# Mutating a minibinder against a VCBS domain-containing protein

The target was a VCBS domain-containing protein from Gammaproteobacteria, and the sequence used may represent a single domain of it: VDGNALKVTGILSGTSGTATTVNASGDTVLTNSYGTLTIRADDSYSFNANGADAQKLAAGQPAGVVFTYTVTDGTVERTSTLTIIITGTNDA

The starting design was an 87-residue minibinder: SEDEKLYLQIELNLKFIRAFYNSSQFPYLKINFDPDEPDNYLELDGDKLTVKFGKGSIEIDLSDKSRSDEDIAKEILEAIKEYKKNQ

Modelled complex:
């Protein structure tokens, strides 16, 4: 990789609104009706489908959970949307 | 350059996809890497990563442990460049 590391600088739930600034030295957590997205300082992430709307899904029922994030290399910023598809489970 | 910016965006989006794939929690993920162009996206379905760029696409097997994410990102960039050259 070159000397300019990629960083996620902002994240929001959905496609509009005010982005939460990503914490460069710790975890950044967003919670919506489907669950909790965590972005770590090393740009890794996880999503926990622990929200009420995720718990309402029937077994095999899909739902799309949308986030919008901003990345930079220090000079240029680009915005992307992330859609995580979750599927309900059989009381598991 | 434009190519460097595209490569960086691909590499970052691939990091998101790899983390999601390694978690094994959700078999399907879609990232729209150009918000003004809905036909430009990365799509993970099981082990298969499909990269759409307009009418062009390529498919990549994420279960193939012989290829680094850097190699994958370069392959994606080259496919997009070849598609655009032929437009």
């Amino acid at each position: 990789v070159d000397g300019n590391a990629l960083k996620v600088t902002g994240i929001l739930s959905g496609t509009s609104g005010t982005a939460t600034t990503v914490n460069a030295s710790g975890d950044t957590v967003l919670t919506n009706s489907y669950g909790t997205l965590t972005i770590r300082a090393d740009d890794s992430y996880s999503f926990n489908a622990n929200g009420a709307d995720a718990q309402k899904l029937a077994a095999g029922q899909p739902a799309g959970v949308v986030f919008t994030y901003t990345v930079t290399d220090g000079t240029v910023e680009r915005t992307s949307t992330l859609t995580i598809i979750i599927t309900g489970t059989n009381d598991a | 350059s434009e190519d460097e910016k595209l490569y960086l965006q691909i590499e970052l989006n691939l990091k998101f996809i790899r983390a999601f794939y390694n978690s094994s929690q959700f078999p399907y993920l879609k990232i729209n890497f150009d918000p003004d162009e809905p036909d430009n996206y990365l799509e993970l379905d099981g082990d298969k990563l499909t990269v759409k760029f307009g009418k062009g696409s390529i498919e990549i097997d994420l279960s193939d442990k012989s290829r680094s994410d850097e190699d994958i990102a370069k392959e994606i960039l080259e496919a997009i460049k070849e598609y655009k050259k032929n437009q």

The site consisted mainly of target β-strands, with adjoining loops. The binder's first helix lay across target residues including Val8, Tyr45, Tyr69 and Arg78. A binder loop then passed the target's Phe47, and the binder's first strand paired with the target strand running from Thr81 to Ile85.

All structures and binding effects described here were predicted by computer, not measured in a laboratory. Each design was made by mutating the best binder so far, called the working design, and was compared with it.

## Design 1: Q25G

Gln25, in the loop after the binder's first helix, only grazed the target's Phe47. Once Q25G was introduced, the predicted interaction persisted essentially unaltered. Glycine made no consistent target contact, suggesting that the glutamine had contributed little. The mutation was not kept.

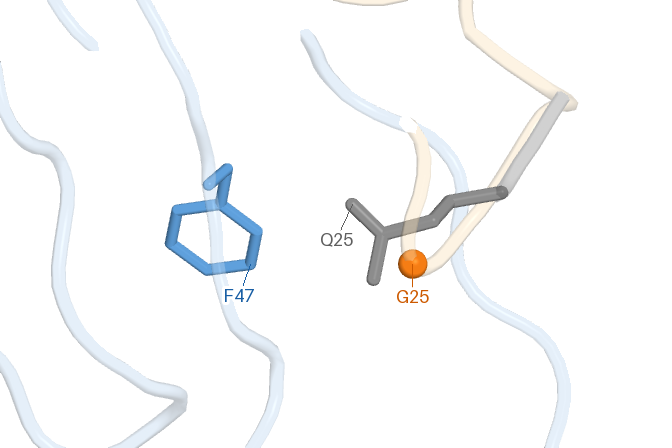
Q25G beside target Phe47, with the old side chain in gray, the new one in orange and target residues in blue. Only one of the repeated predictions is pictured each time, with dashes for its possible hydrogen bonds; the text follows the consensus of the predictions, so the two can differ.

## Design 2: Q9E

Gln9, in the binder's first helix, lay against the target's Arg78 and hydrogen-bonded to both Arg78 and Ser80. The binder was changed by Q9E, and what followed for predicted binding was impairment. The complex could not be modelled reliably. Glutamate can attract arginine, but it lacks glutamine's hydrogen-bond donor, which this arrangement may have needed. The working design kept Gln9.

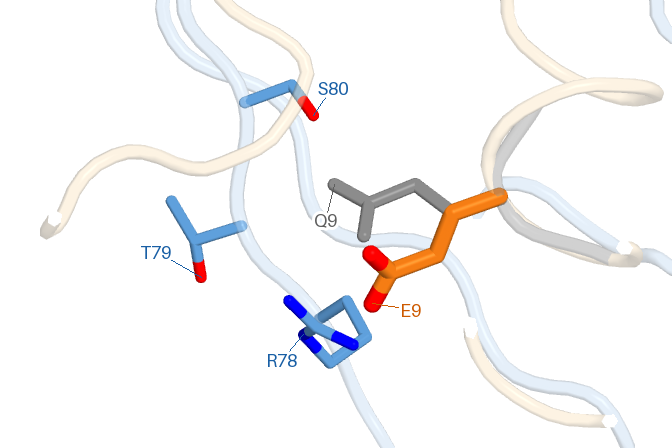
Q9E laid onto the earlier design's pose, near target Arg78, Thr79 and Ser80.

## Design 3: D34T

Asp34, in a binder loop beyond the first strand, had no lasting contact with the target. D34T left the design an about equally good binder in the prediction. Threonine did not engage the target either, so the lost charge probably lay too far away to matter. The mutation was set aside.

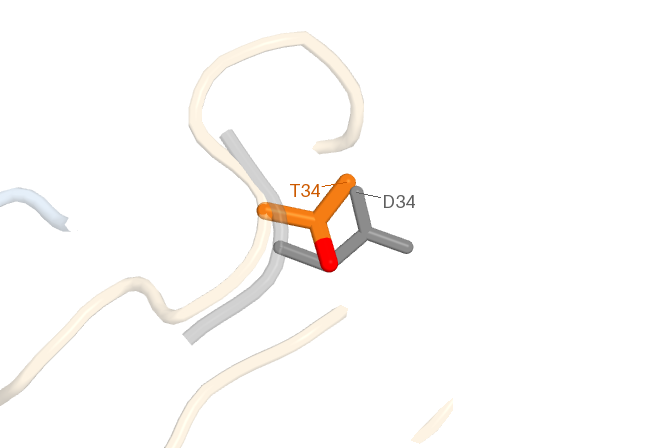
D34T, with no target residue close enough to be drawn.

## Design 4: K30M

Lys30, in the binder's first strand, formed a backbone-to-backbone hydrogen bond with the target's Thr83. Once K30M was introduced, the computed interaction remained about as strong. A backbone bond does not require lysine, which might explain the tolerance, but the modelled pose was too uncertain to show whether the bond survived. Lys30 stayed.

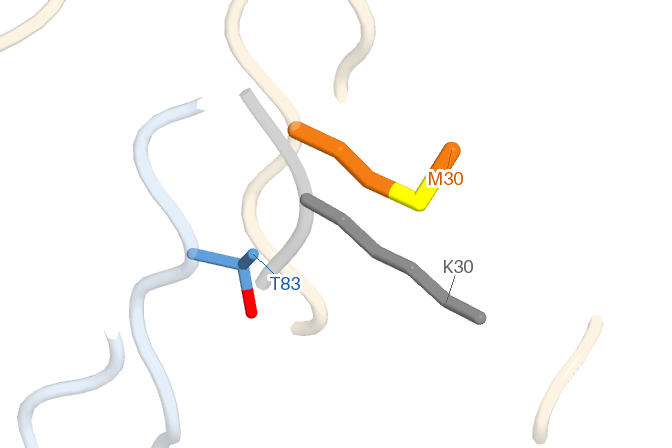
K30M beside target Thr83.

## Design 5: F26Y

Phe26, in the binder loop between helix and strand, rested on the target's Phe47, Ala49 and Ile86. The mutation F26Y added a hydroxyl to its ring, and what followed for predicted binding was little net effect. Tyr26 nevertheless made no persistent target contact, so the contacts did not explain the result. The working design was unchanged.

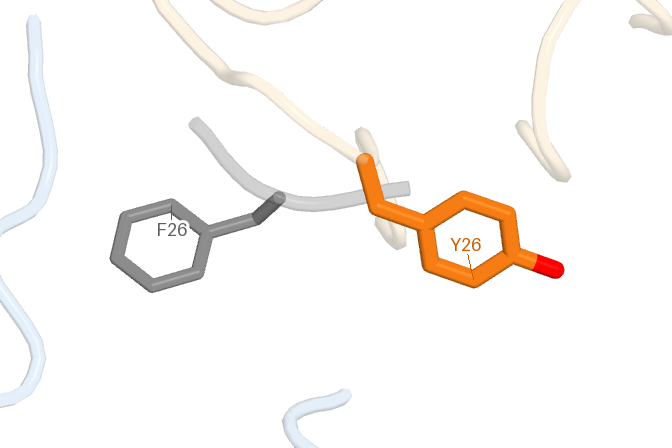
F26Y with the old binder laid onto the new pose and no target residue near enough to be drawn.

## Design 6: I31A

Ile31, in the binder's first strand, packed against the target's Leu82. I31A left the design a stronger predicted binder.

Ala31 only brushed the target's Tyr69 and Thr81, but contacts changed elsewhere. Binder Phe20 gained packing against target Leu37 and Leu82, and the backbone of binder Asn32 gained a hydrogen bond to target Ser80. Binder Gln9 lost its own bond to Ser80. The bulky isoleucine had probably kept neighbouring groups from settling onto the target. This became the working design.

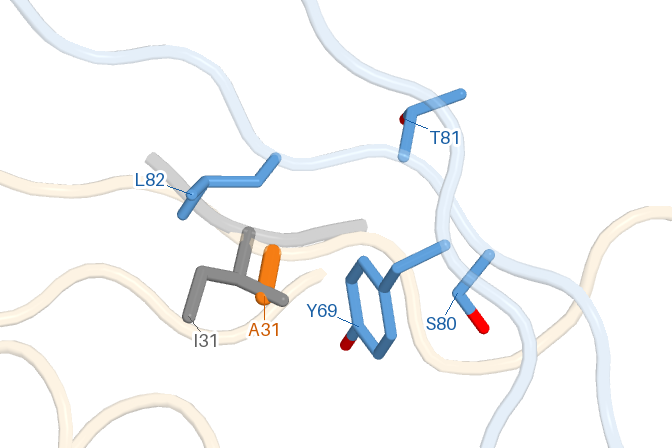
I31A among target Tyr69, Ser80, Thr81 and Leu82.

## Design 7: Q9E with Ala31 present

In the new working design, the binder's helical Gln9 still lay against target Arg78 but no longer hydrogen-bonded to the target. Once Q9E was introduced here, the predicted interaction strengthened.

Glu9 retained the packing and formed a salt bridge with Arg78. The same mutation had been unfavorable with Ile31 present. Plausibly, I31A had left glutamine with no hydrogen bonds to sacrifice, making the charge pair a net gain. Q9E joined I31A in the working design.

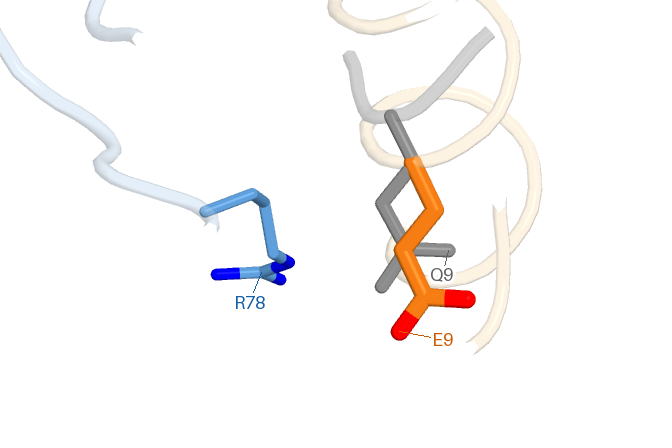
Q9E beside target Arg78.

## Design 8: F16A

Phe16 projected from the binder's first helix into a largely hydrophobic patch formed by target Leu6, Val8, Tyr45, Tyr69, Val71 and Leu82. The binder was changed by F16A, and what followed for predicted binding was severe impairment. No dependable pose emerged. A methyl group could hardly fill the space of a phenyl ring, so the mutation probably hollowed out the centre of the interface. It was discarded.

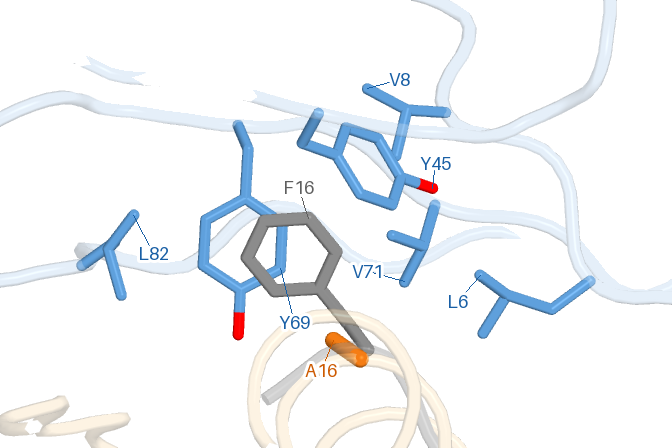
F16A laid onto the earlier design's pose, among target Leu6, Val8, Tyr45, Tyr69, Val71 and Leu82.

## Design 9: A31L

Ala31, on the binder strand, made only glancing contact with target Tyr69, Thr81 and Leu82. A31L left the design a much weaker predicted binder, with no trustworthy placement on the target. Both isoleucine and leucine had now fared worse than alanine, suggesting that the position was too cramped for a large aliphatic side chain. Ala31 was retained.

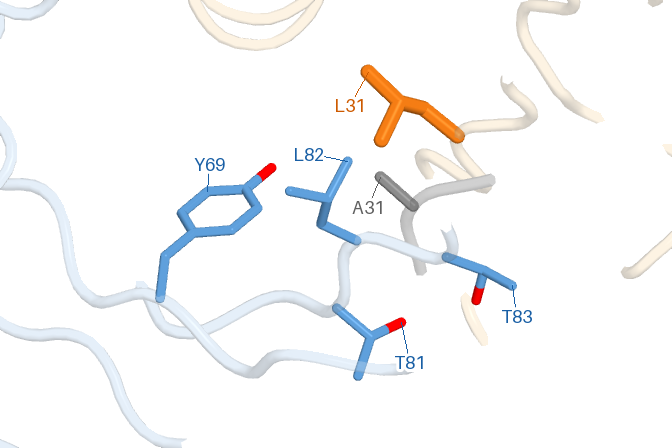
A31L near target Tyr69, Thr81, Leu82 and Thr83.

## Design 10: F16H and K30L

The binder's Phe16 occupied the hydrophobic patch around target Tyr45 and Tyr69, while the backbone of its Lys30 paired with target Thr83. Once F16H and K30L were introduced together, the computed interaction weakened sharply. The binding geometry became uncertain. Burying a smaller, polar histidine was a plausible cause, especially as position 30 had earlier tolerated methionine, but the two effects could not be separated. Neither mutation was kept.

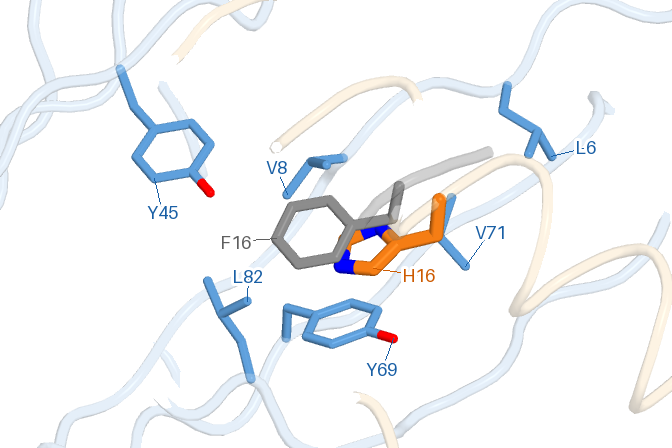
F16H among target Leu6, Val8, Tyr45, Tyr69, Val71 and Leu82.

## Design 11: L29A

Leu29, in the binder's first strand, packed against target Leu82 and Ile84. The binder was changed by L29A, and what followed for modelled binding was impairment.

Ala29 only skimmed target Leu82 and Thr83, and the binder shifted. Binder Leu12 lost contact with target Arg78, while binder Ser23 lost its packing on target Ser44 and its hydrogen bond to the Tyr45 backbone. Leucine's bulk apparently helped hold the helix in position as well as the strand. Leu29 stayed.

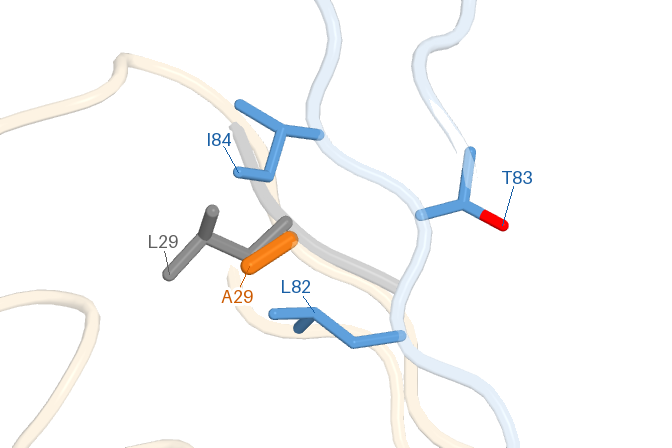
L29A beside target Leu82, Thr83 and Ile84.

## Design 12: F16Y and F20H

Phe16 and Phe20 sat one turn apart on the binder helix. Both touched target Tyr45 and Leu82, and Phe20 also reached target Leu37 and Ile84. Together, F16Y and F20H left the design a far weaker predicted binder, without a reliable pose. Each put polar atoms into a mostly nonpolar environment, where shedding water is costly, so either or both could have been responsible. The pair was rejected.

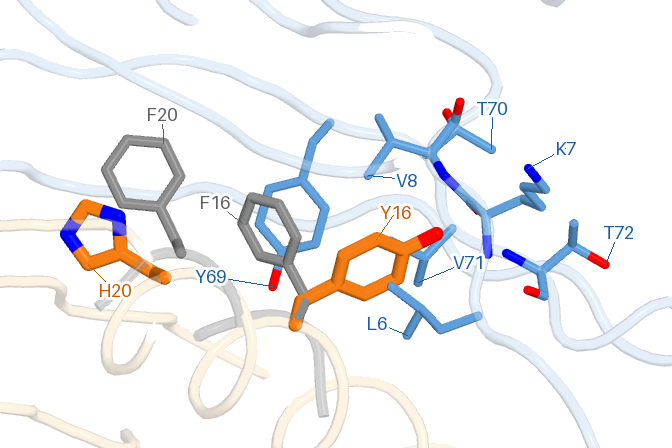
The F16Y and F20H variant laid onto the earlier design's pose, with target residues including Leu6, Val8, Tyr69 and Val71.

## Design 13: F20Y and K30R

The binder's Phe20 nestled against target Leu37, Tyr45, Leu82 and Ile84, and its Lys30 shared a backbone hydrogen bond with target Thr83. Once F20Y and K30R were introduced, the predicted interaction weakened greatly. The binder could not be placed with confidence. Because K30R preserved the charge, crowding or burial of the tyrosine hydroxyl seemed the likelier cause, although neither mutation was tested alone. Both were dropped.

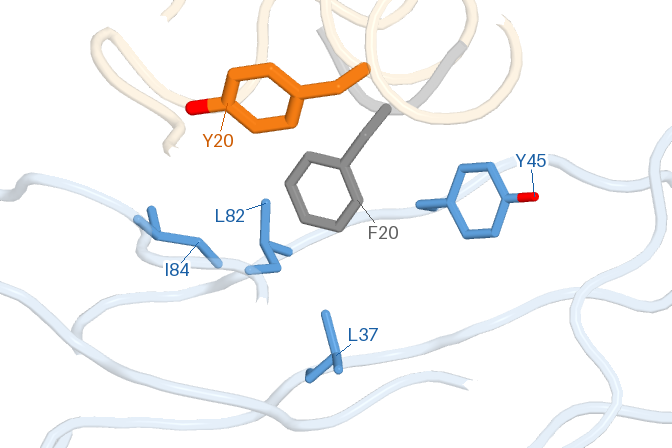
F20Y laid onto the earlier design's pose, among target Leu37, Tyr45, Leu82 and Ile84.

## Design 14: F16M and S23T

Binder Phe16 filled its hydrophobic patch, while Ser23, farther along the helix, touched target Ser44 and Tyr45 and hydrogen-bonded to the Tyr45 backbone. The binder was changed by F16M and S23T, and what followed for predicted binding was a large impairment.

Met16 still met target Val8, Tyr45 and Tyr69, but no longer Leu6, Val71 or Leu82. Thr23 kept the hydrogen bond and the Ser44 contact but lost the packing on Tyr45. Flexible methionine may have been a poor substitute for a broad ring, though threonine could have shared the blame. Neither was carried forward.

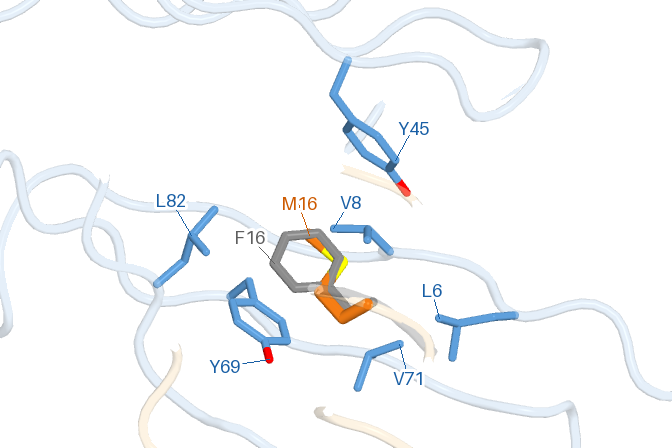
F16M among target Leu6, Val8, Tyr45, Tyr69, Val71 and Leu82.

## Design 15: F26L

In the working design, the binder's loop residue Phe26 lay against target Phe47, Ile84 and Ile86. F26L left the design a weaker binder in the prediction. Leu26 reached only Ile84. Since tyrosine had been tolerated in the starting design, the position may favor a large aromatic side chain, although tyrosine had not preserved these contacts either. Phe26 was retained.

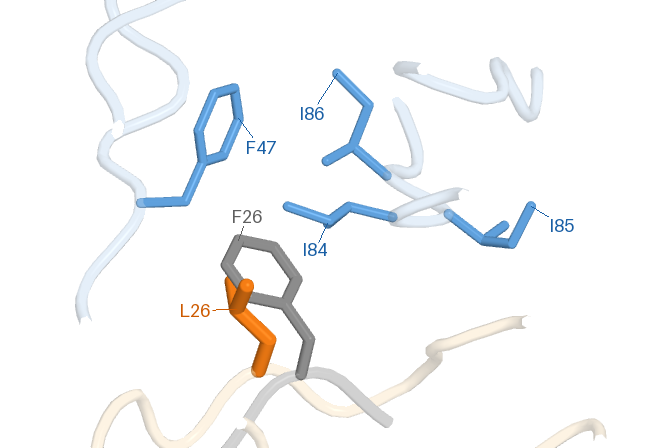
F26L near target Phe47, Ile84, Ile85 and Ile86.

## Design 16: N13E

Asn13, in the binder helix, hydrogen-bonded to target Tyr69. Once N13E was introduced, the modelled interaction weakened.

Glu13 bonded to both Tyr69 and Ser80 of the target. However, the backbone of binder Asn32 lost its bond to Ser80, and binder Ser23 lost its packing on target Tyr45. The longer, charged side chain may have competed for Ser80, gaining a hydrogen bond at the expense of the overall fit. Asn13 stayed.

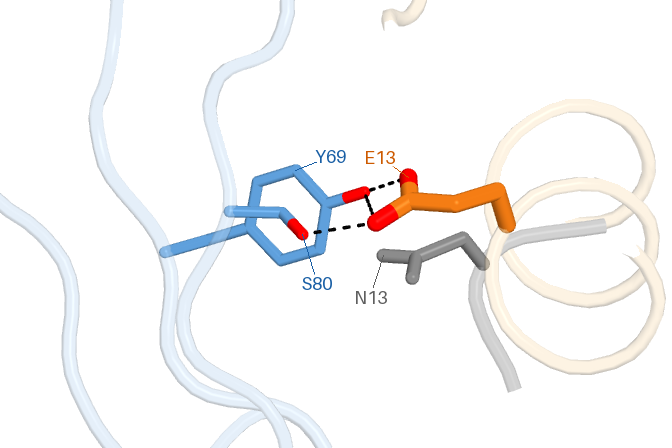
N13E beside target Tyr69 and Ser80.

## Design 17: L12K

Leu12, also in the binder helix, packed against target Asp73 and Arg78. The binder was changed by L12K, and what followed for predicted binding was severe impairment. No credible pose was obtained. Lysine might have paired with Asp73, but it would also have brought a positive charge near Arg78 and removed branched nonpolar surface, costs that probably dominated. The mutation was discarded.

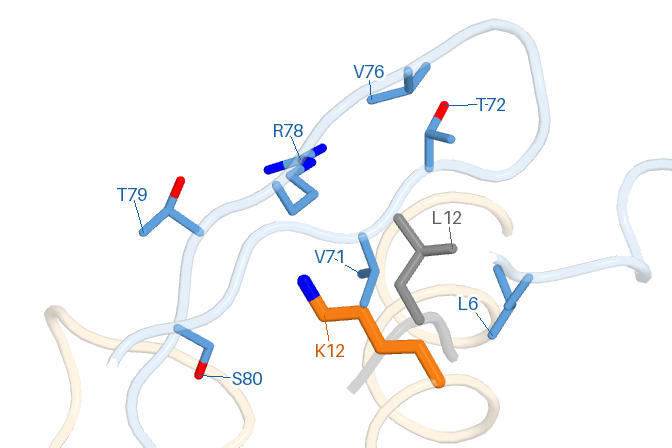
L12K among target residues including Leu6, Val71, Val76 and Arg78.

## Design 18: K15R and N22E

On the binder helix, Lys15 rested against target Leu6, whereas Asn22 had no regular contact with the target. K15R and N22E together left the design a stronger predicted binder.

Arg15 kept the Leu6 contact and hydrogen-bonded to the backbone of target Asn4, while Glu22 remained unengaged. Binder Leu8 gained packing on target Val76, although binder Glu11 came close to the like-charged target Asp73. Arginine's far-reaching hydrogen-bond donors offered a plausible explanation, but an indirect effect of Glu22 could not be excluded. Both mutations entered the working design.

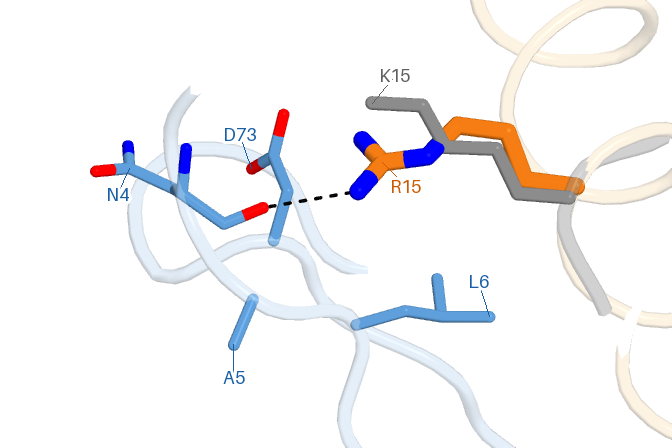
K15R near target Asn4, Ala5, Leu6 and Asp73.

## Design 19: N32K

Asn32, in the binder's first strand, hydrogen-bonded through its backbone to target Ser80 and Thr81, and its side chain also bonded to Thr81. Once N32K was introduced, the predicted interaction strengthened.

Lys32 preserved the backbone bonds but lost the side-chain bond, so the contacts did not account for the gain. Lysine generally suits a β-strand better than asparagine and may have steadied the pairing. The mutation was kept.

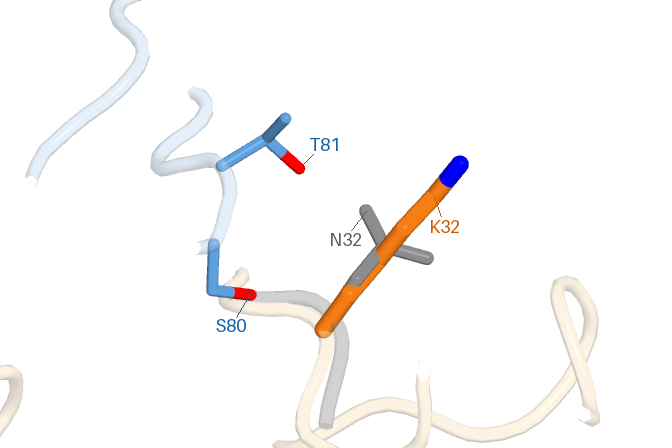
N32K beside target Ser80 and Thr81.

## The resulting binder and what the target favors

Design 19 was the best overall, carrying Q9E, K15R, I31A, N22E and N32K. It was predicted to bind far better than the starting design, and its interface was modelled with confidence.

Its sequence was: SEDEKLYLEIELNLRFIRAFYESSQFPYLKAKFDPDEPDNYLELDGDKLTVKFGKGSIEIDLSDKSRSDEDIAKEILEAIKEYKKNQ

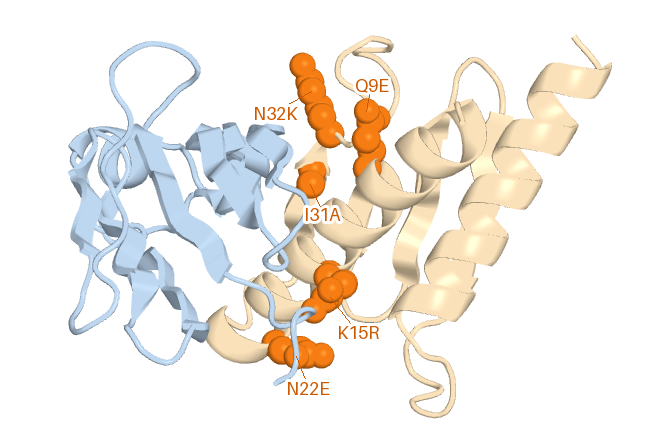
The final complex, with the target in pale blue, the binder in pale orange and side chains that differ from the start as orange spheres.

The predictions favored a hydrophobic centre, with binder Phe16 against target Val8, Tyr45, Tyr69 and Leu82, and binder Phe20 against target Leu37, Tyr45, Leu82 and Ile84. Every design that altered either ring was predicted to bind far worse, though only F16A was tested alone. Around this centre, the binder did best with leucine at 12 and 29 and an aromatic residue at 26.

Along the paired strands, the favored binder made backbone hydrogen bonds from positions 28, 30 and 32 to target Ile85, Thr83 and Thr81, with a small alanine at 31 and lysine preferred to asparagine at 32. Its helix supplied polar partners: Glu9 for target Arg78, once Ala31 was present; Asn13 for target Tyr69; Ser23 for the target's Tyr45 backbone; and Arg15, tested only alongside Glu22, for the target's Asn4 backbone.

The predictions argued against bulky aliphatic residues at binder position 31, smaller side chains at 16, 26 or 29, lysine at 12 and glutamate at 13. More tentatively, they argued against polar groups on the rings at 16 and 20.